A single histidine sits among the small, greasy and charged side chains of this site, on a surface built entirely from helices. It belongs to the target, a DUF47 family protein from Chloroflexota, and the binder is a minibinder of 67 residues: two helices joined by a loop.

Target sequence: MKDVISDLYEKITGESTSLGKLFSKIPGIEGYMERSRRREADQLLRETIAARLEEIRLQLGNVHDELGQDIIKAIDHADSFGRVDTKLMGLIGKIKDAPQGYAGFFDAVKVKEEDLARLYAFDEQMLNHVDQIEAGVAALGKAVREDGDIAGALRELDTAVDEANRTFATRGELLSGVADY

Starting binder sequence: DKEYAKRKFKLFKKYRKKSKKLYEKYAAKNGLFSREYRKEQRKLNKKYEKASDKLIEEHEKEEAAKQ

Structure prediction before any mutation:
Amino acid sequence: MKDVISDLYEKITGESTSLGKLFSKIPGIEGYMERSRRREADQLLRETIAARLEEIRLQLGNVHDELGQDIIKAIDHADSFGRVDTKLMGLIGKIKDAPQGYAGFFDAVKVKEEDLARLYAFDEQMLNHVDQIEAGVAALGKAVREDGDIAGALRELDTAVDEANRTFATRGELLSGVADY
Amino acid sequence: DKEYAKRKFKLFKKYRKKSKKLYEKYAAKNGLFSREYRKEQRKLNKKYEKASDKLIEEHEKEEAAKQ
Repeated sequence: MKDVISDLYEKITGESTSLGKLFSKIPGIEGYMERSRRREADQLLRETIAARLEEIRLQLGNVHDELGQDIIKAIDHADSFGRVDTKLMGLIGKIKDAPQGYAGFFDAVKVKEEDLARLYAFDEQMLNHVDQIEAGVAALGKAVREDGDIAGALRELDTAVDEANRTFATRGELLSGVADY
Repeated sequence: DKEYAKRKFKLFKKYRKKSKKLYEKYAAKNGLFSREYRKEQRKLNKKYEKASDKLIEEHEKEEAAKQ
């Protein structure tokens, strides 16, 4: 069973991986495999990702304070900074408020191994987006402190947040498609 | 306009300060996933969005009056 899902994951993503690594990052997420644990597994994923993004948003706030030490830079980047923060706030809200209602995945007696692999690939992709957003905030902070390319760092962070939003928007379809056992 | 940008920066900074305090309050009691925290977050975010929209509207009126 582990070998089949890991193999399908690799076919879907093009990357060799260990579902053991995913399960260690979010203990209990393997619960998608069992009907009675699927809502709990989904909740664990969303809570883990949202908590990490909230901490990253606190880091972004620290960068904003550092930017404010130079009023000219603060003025030049205020709009771009605000847009990125608004997008990140929106992503966090979408993840926290995501419905667990009548998606068939949660109530299906059995789900196909390919559908499980697609959901685990989605989970890993979301974790990768969080890592990239965190790195983007760190790079922006460095640019602010070292008088580097702040506009470029903001554009890359904006792109990383957009990509995370785009990936999360596929959740409803994934949960609905999995319902067709 | 430089005064407009300063007002936006201060508004966002005030919001971030409140957001950080709210986070720390619920983190200290393992409440980051509580419905209470999420409710307070939504209230705070809506208040900021409303203030931000008002600031933008006032700026647009001031710029139109200069034309």

The histidine is the target's His64. In the starting design, the binder's first helix lays Phe9 and Phe12 against it, while Lys8 forms a salt bridge with the target's Asp79 and Tyr15 hydrogen-bonds to Arg57. The loop places Phe33 against Glu47 and Ala51. On the second helix, Arg38 and Arg42 both pair with Asp97. Every structure and every verdict below is a structure prediction model's opinion of the interface, not a laboratory measurement, and whether any of these designs really binds is unknown.

The first candidate changes phenylalanine 9 to glutamine. Phe9, on the first helix, rests against the target's His64, Gly68 and Ala74. Predicted affinity for the target: worsened. The best design so far remains the starting one. The model gives no reliable placement for Gln9, so its contacts cannot be read; a likely reason is the loss of an aromatic ring from a largely nonpolar patch.

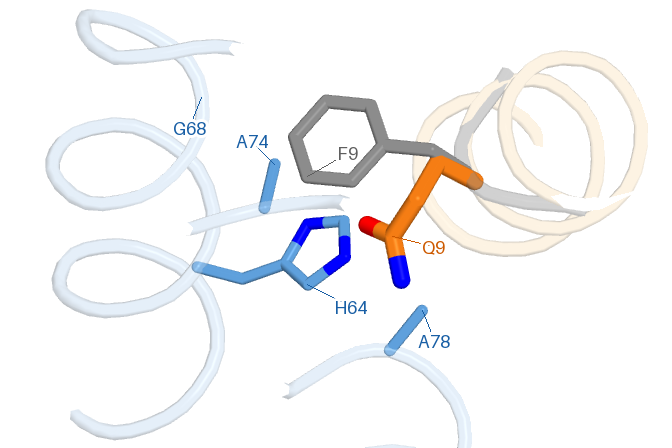
Phenylalanine 9 to glutamine, laid onto the earlier design's pose, with the old side chain gray, the new one orange and the target's His64, Gly68, Ala74 and Ala78 blue. In every panel, a dashed line is a polar contact in that particular model; some don't hold up in repeat predictions, and the text doesn't count them.

The next candidate changes arginine 38 to leucine. Arg38, on the second helix, lies against the target's Lys96 and forms a salt bridge with Asp97. For the leucine 38 variant, predicted affinity relative to the best design so far falls, and the change is dropped. Leu38 has no trustworthy position in the model. Leucine carries no charge, so it cannot pair with Asp97, which probably accounts for the drop.

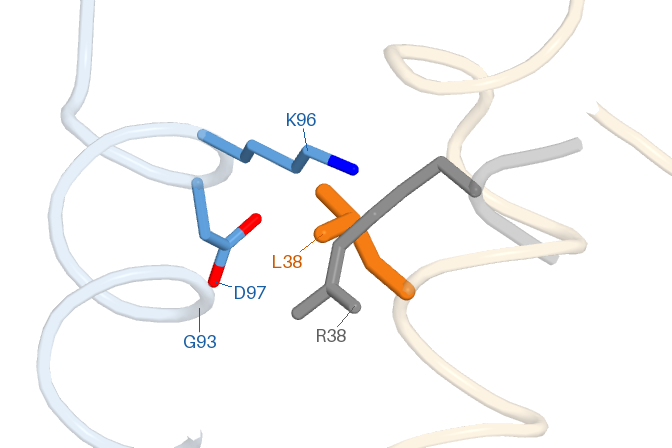
Arginine 38 to leucine, beside the target's Gly93, Lys96 and Asp97.

The same position is tried again, now arginine 38 to methionine, with the same Lys96 and Asp97 contacts at stake. If the binder takes on methionine 38, its engagement with the target will likely be impaired, so arginine stays. Again the new side chain cannot be placed with confidence. Methionine is long and flexible but uncharged, which suggests that charge, more than reach, matters opposite Asp97.

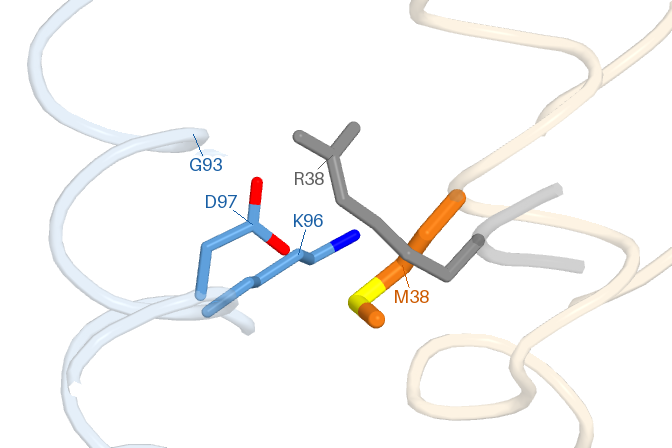
Arginine 38 to methionine, beside the target's Gly93, Lys96 and Asp97.

Another candidate changes alanine 5 to glycine. Ala5, near the start of the first helix, sits against the target's Ile75. Predicted affinity for the target: improved. Glycine 5 is carried forward into the best design so far. Yet Gly5 makes only slight contact with Ile75 and Ala78, and neighboring Lys6 no longer rests on Ile71. The contacts do not explain the gain.

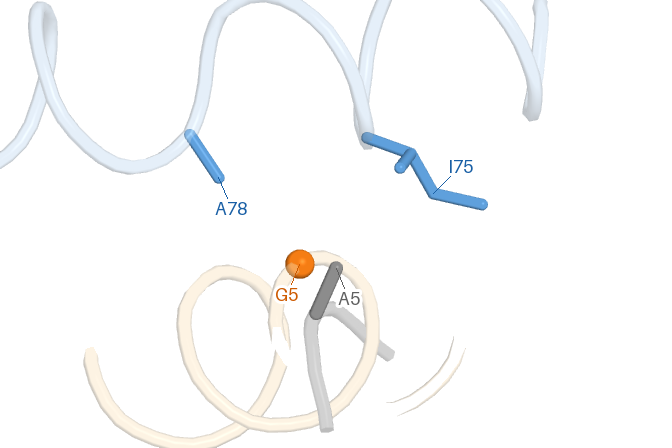
Alanine 5 to glycine, beside the target's Ile75 and Ala78.

Two changes now come together: leucine 32 to tyrosine in the loop, and tyrosine 48 to aspartate on the second helix. Leu32 has only a marginal contact with the target's Lys96, and Tyr48 an equally marginal one with Thr86. For this double variant, predicted affinity relative to the best design so far falls sharply, and neither change is kept. Neither new side chain is placed reliably. The lost contacts are too slight to explain so large a drop, and the two changes cannot be separated.

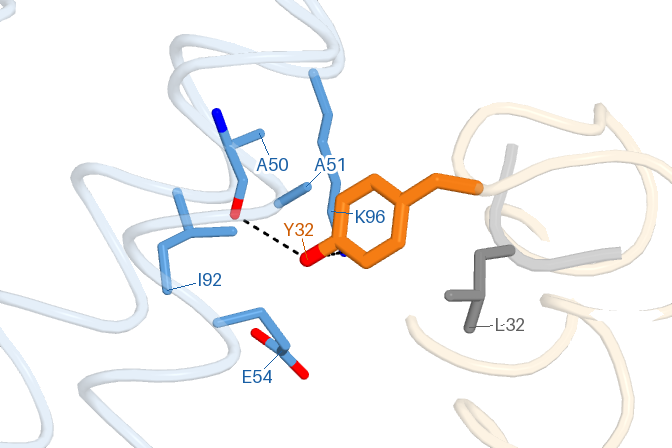
Leucine 32 to tyrosine, beside the target's Ala50, Ala51, Glu54, Ile92 and Lys96.

The following candidate changes glutamine 41 to methionine. Gln41, on the second helix, hydrogen-bonds to the target's Glu54 and Lys96. If the binder takes on methionine 41, its engagement with the target will likely be badly impaired, and glutamine stays. The model finds no dependable pose for Met41. Its side chain cannot replace glutamine's hydrogen bonds to two charged residues, a plausible source of the loss.

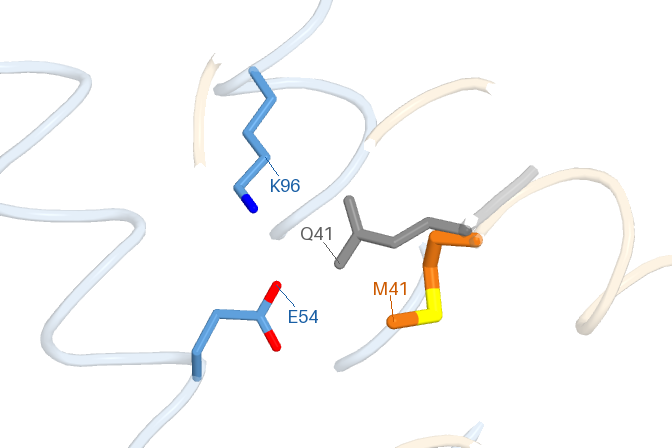
Glutamine 41 to methionine, beside the target's Glu54 and Lys96.

Next comes tyrosine 15 to arginine. Tyr15, on the first helix, hydrogen-bonds to the target's Arg57 and lies against both it and Met89. Predicted affinity for the target: greatly worsened. The change is set aside. Arg15 has no settled position, but it would bring a positive charge toward a residue that is already positive, and repulsion probably contributes.

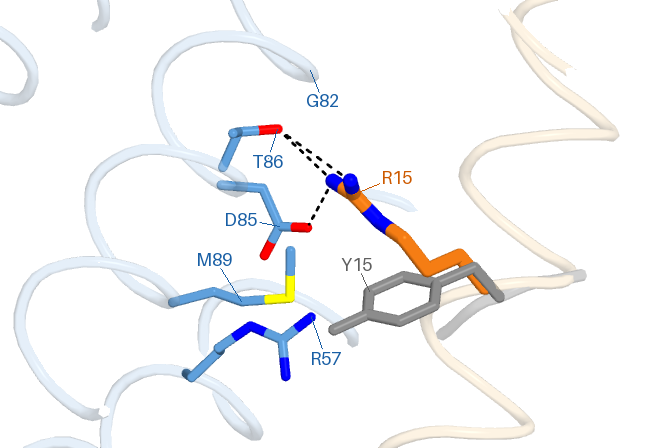
Tyrosine 15 to arginine, beside the target's Arg57, Gly82, Asp85, Thr86 and Met89.

Position 9 returns with phenylalanine 9 to tyrosine. In the best design so far, Phe9 touches the target's His64, Gly68, Ala74 and Ala78. For the tyrosine 9 variant, predicted affinity relative to the best design so far rises strongly, and tyrosine 9 is carried forward. Tyr9 keeps His64 and Ala74 and adds Ile71, while losing Gly68 and Ala78; Lys2 also lets go of Ile75. Tyrosine keeps the ring and adds a polar hydroxyl, which may suit a patch that mixes histidine with nonpolar residues.

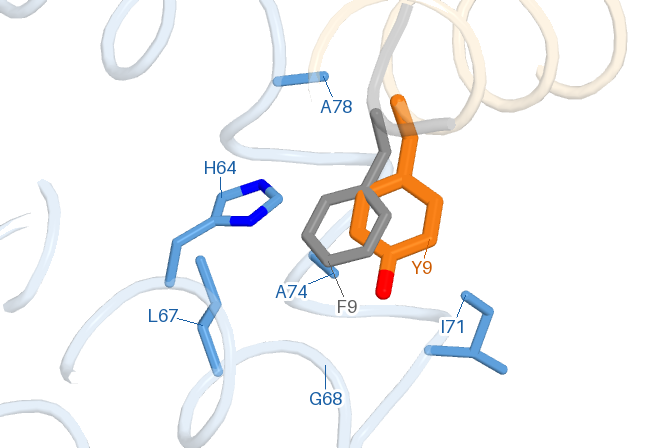
Phenylalanine 9 to tyrosine, beside the target's His64, Leu67, Gly68, Ile71, Ala74 and Ala78.

A gentler candidate changes arginine 7 to lysine. Arg7 is on the first helix but has no steady contact with the target. If the binder takes on lysine 7, its engagement with the target will likely be preserved, at about the same level, and arginine 7 stays in the best design so far. Lys7 has no steady contact either. One positive side chain replaces another away from the interface, so little should change.

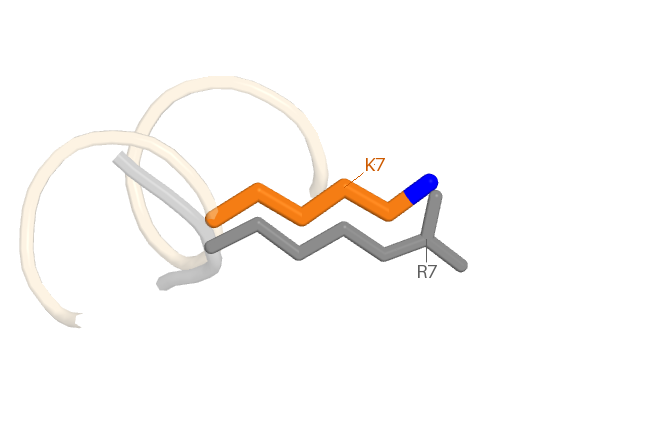
Arginine 7 to lysine, where no target residue is close enough to be drawn.

The next pair is lysine 8 to asparagine and tyrosine 9 to phenylalanine. Lys8 lies against the target's Asp79 and forms a salt bridge with it; Tyr9 touches His64, Ile71 and Ala74. Predicted affinity for the target: greatly worsened. Both changes are dropped. Asn8 still hydrogen-bonds to Asp79 and touches Ala78, but the salt bridge is gone. Phe9 regains Gly68 and loses Ile71, and Lys2 returns to Ile75. The second change undoes the earlier gain at position 9, so it probably carries part of the cost; what asparagine adds is unclear.

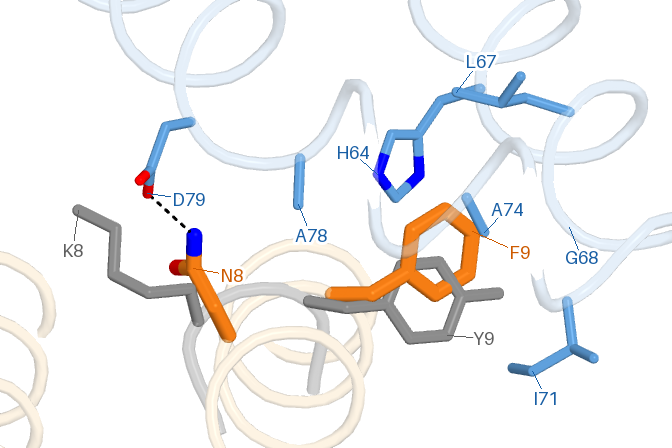
Tyrosine 9 to phenylalanine and lysine 8 to asparagine, beside the target's His64, Leu67, Gly68, Ile71, Ala74, Ala78 and Asp79.

Another pair joins tyrosine 9 to arginine with glutamate 49 to glycine. Tyr9 holds its contacts with the target's His64, Ile71 and Ala74, while Glu49, on the second helix, only grazes Met89. For this double variant, predicted affinity relative to the best design so far falls steeply, and neither change is kept. Neither new residue is placed with confidence. Arginine puts a charge where an aromatic ring was, a likely contributor, though the pair leaves the shares unresolved.

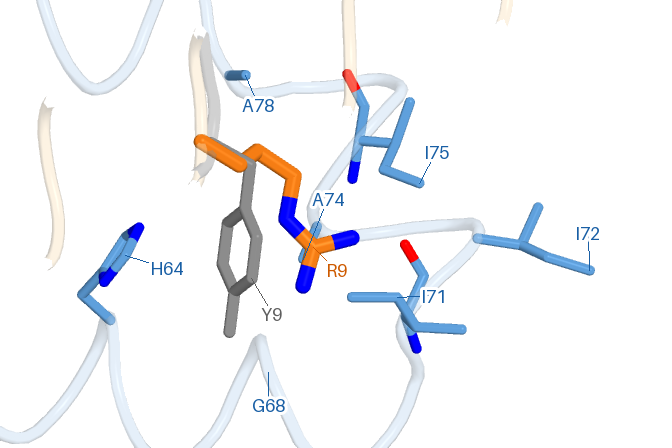
Tyrosine 9 to arginine, laid onto the earlier design's pose, beside the target's His64, Gly68, Ile71, Ile72, Ala74, Ile75 and Ala78.

In the loop, a candidate changes phenylalanine 33 to leucine. Phe33 rests against the target's Glu47 and Ala51. If the binder takes on leucine 33, its engagement with the target will likely be severely impaired, and phenylalanine stays. Leu33 has no reliable pose. Leucine is also nonpolar, so the missing aromatic ring, broader and flatter, is the likelier reason.

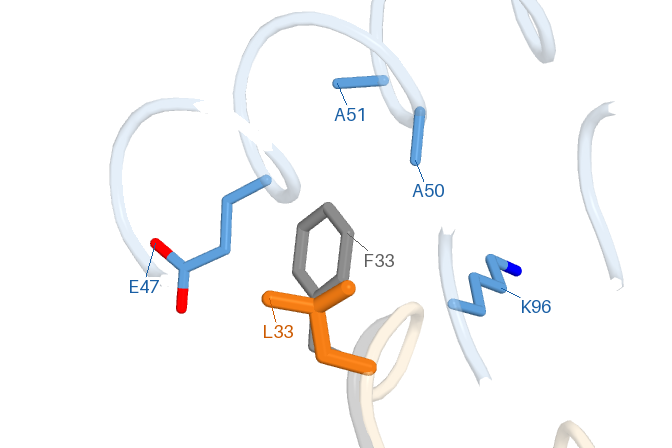
Phenylalanine 33 to leucine, beside the target's Glu47, Ala50, Ala51 and Lys96.

Two first-helix aromatics change together: phenylalanine 12 to glutamine and tyrosine 23 to lysine. Phe12 touches the target's His64, Phe81, Gly82 and Asp85; Tyr23 touches Glu54 and Leu58. Predicted affinity for the target: greatly worsened. The best design so far is unchanged. Neither replacement can be placed dependably. Both changes remove a ring from the interface, which may explain the loss, but not which one matters more.

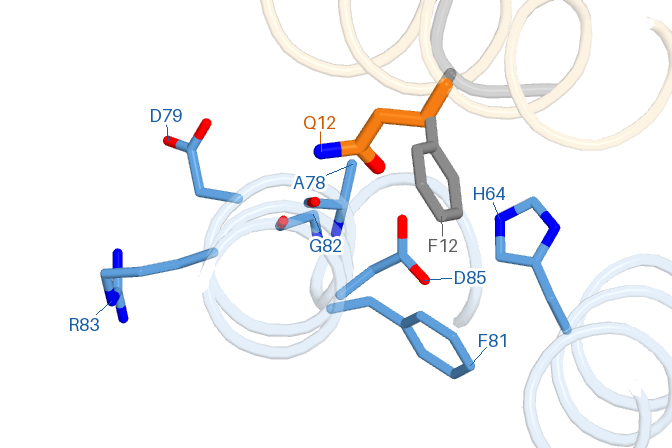
Phenylalanine 12 to glutamine, laid onto the earlier design's pose, beside the target's His64, Ala78, Asp79, Phe81, Gly82, Arg83 and Asp85.

The next candidate combines lysine 8 to glutamine with phenylalanine 33 to serine. Lys8 has its salt bridge with the target's Asp79, and Phe33 its contacts with Glu47 and Ala51. For this double variant, predicted affinity relative to the best design so far falls heavily, and both changes are discarded. Neither new side chain has a trustworthy position. Glutamine lacks the charge to pair with Asp79 and serine lacks a ring, so either could be responsible.

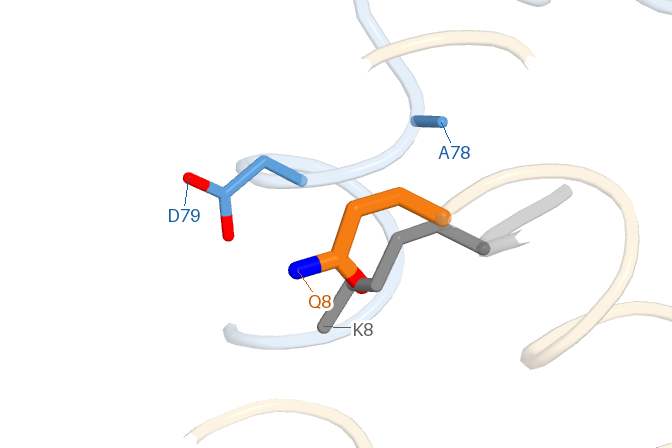
Lysine 8 to glutamine, beside the target's Ala78 and Asp79.

One more pair on the first helix changes lysine 6 to leucine and arginine 16 to phenylalanine. Lys6 lies against the target's Ile75; Arg16 lies against Gly61 and forms a salt bridge with Asp65. If the binder takes on both, its engagement with the target will likely be enhanced, and both are carried forward. Leu6 touches Ile71 and Ile75, and Phe16 reaches Arg57, Leu58 and Gly61. Tyr4 gains a hydrogen bond to Asp79 and Tyr9 regains Gly68, while Tyr15 no longer lies against Arg57, Gln41 loses its hydrogen bond to Glu54, and Asn45 leaves Met89. Added nonpolar contact probably outweighs the lost salt bridge, though the pair cannot be split.

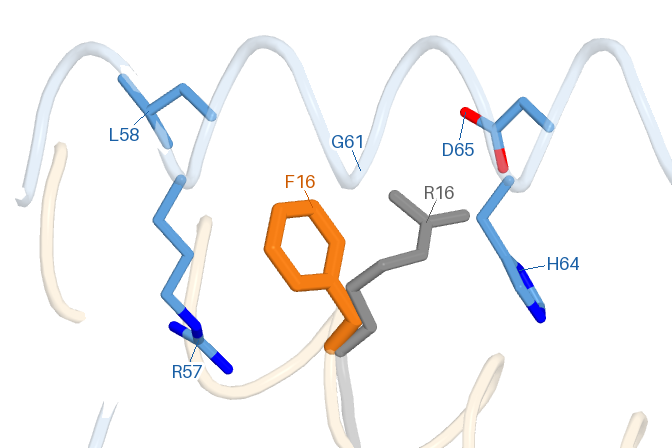
Arginine 16 to phenylalanine, beside the target's Arg57, Leu58, Gly61, His64 and Asp65.

This last candidate is the overall best, and it is predicted to be far better than the starting design. It carries glycine 5, leucine 6, tyrosine 9 and phenylalanine 16.

Final binder sequence: DKEYGLRKYKLFKKYFKKSKKLYEKYAAKNGLFSREYRKEQRKLNKKYEKASDKLIEEHEKEEAAKQ

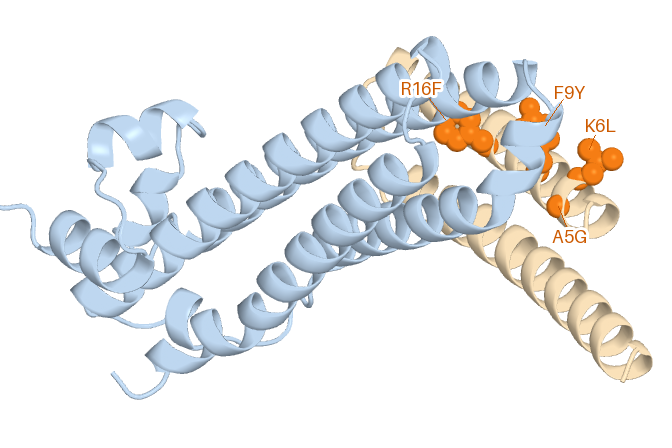
The whole final complex, with the target pale blue, the binder pale orange and the side chains that differ from the start shown as orange spheres.

What the predictions favor is a first helix that is aromatic and nonpolar along the target's helices, with charge kept for particular partners. Position 9 is the clearest lesson: tyrosine is preferred to phenylalanine, glutamine does worse than phenylalanine, and arginine fares badly in a paired change. Position 33 favors phenylalanine over leucine, and position 15 favors tyrosine over arginine beside the target's Arg57. Positions 12 and 23 seem to want their rings, though they were only changed together. Leucine 6 and phenylalanine 16 help as a pair, near Ile71 and Ile75 and near Leu58 respectively.

Polar side chains matter where they have a partner. Arginine 38 is favored opposite Asp97 over both uncharged replacements, and glutamine 41 is favored over methionine. Lysine 8 probably earns its place opposite Asp79, but both of its replacements came with a second change. Glycine 5 is favored over alanine for reasons the contacts do not show, and position 7 accepts arginine or lysine equally. The things to avoid are stripping rings from the aromatic positions, placing positive charge beside Arg57, and leaving Asp97 without its positive partner at position 38.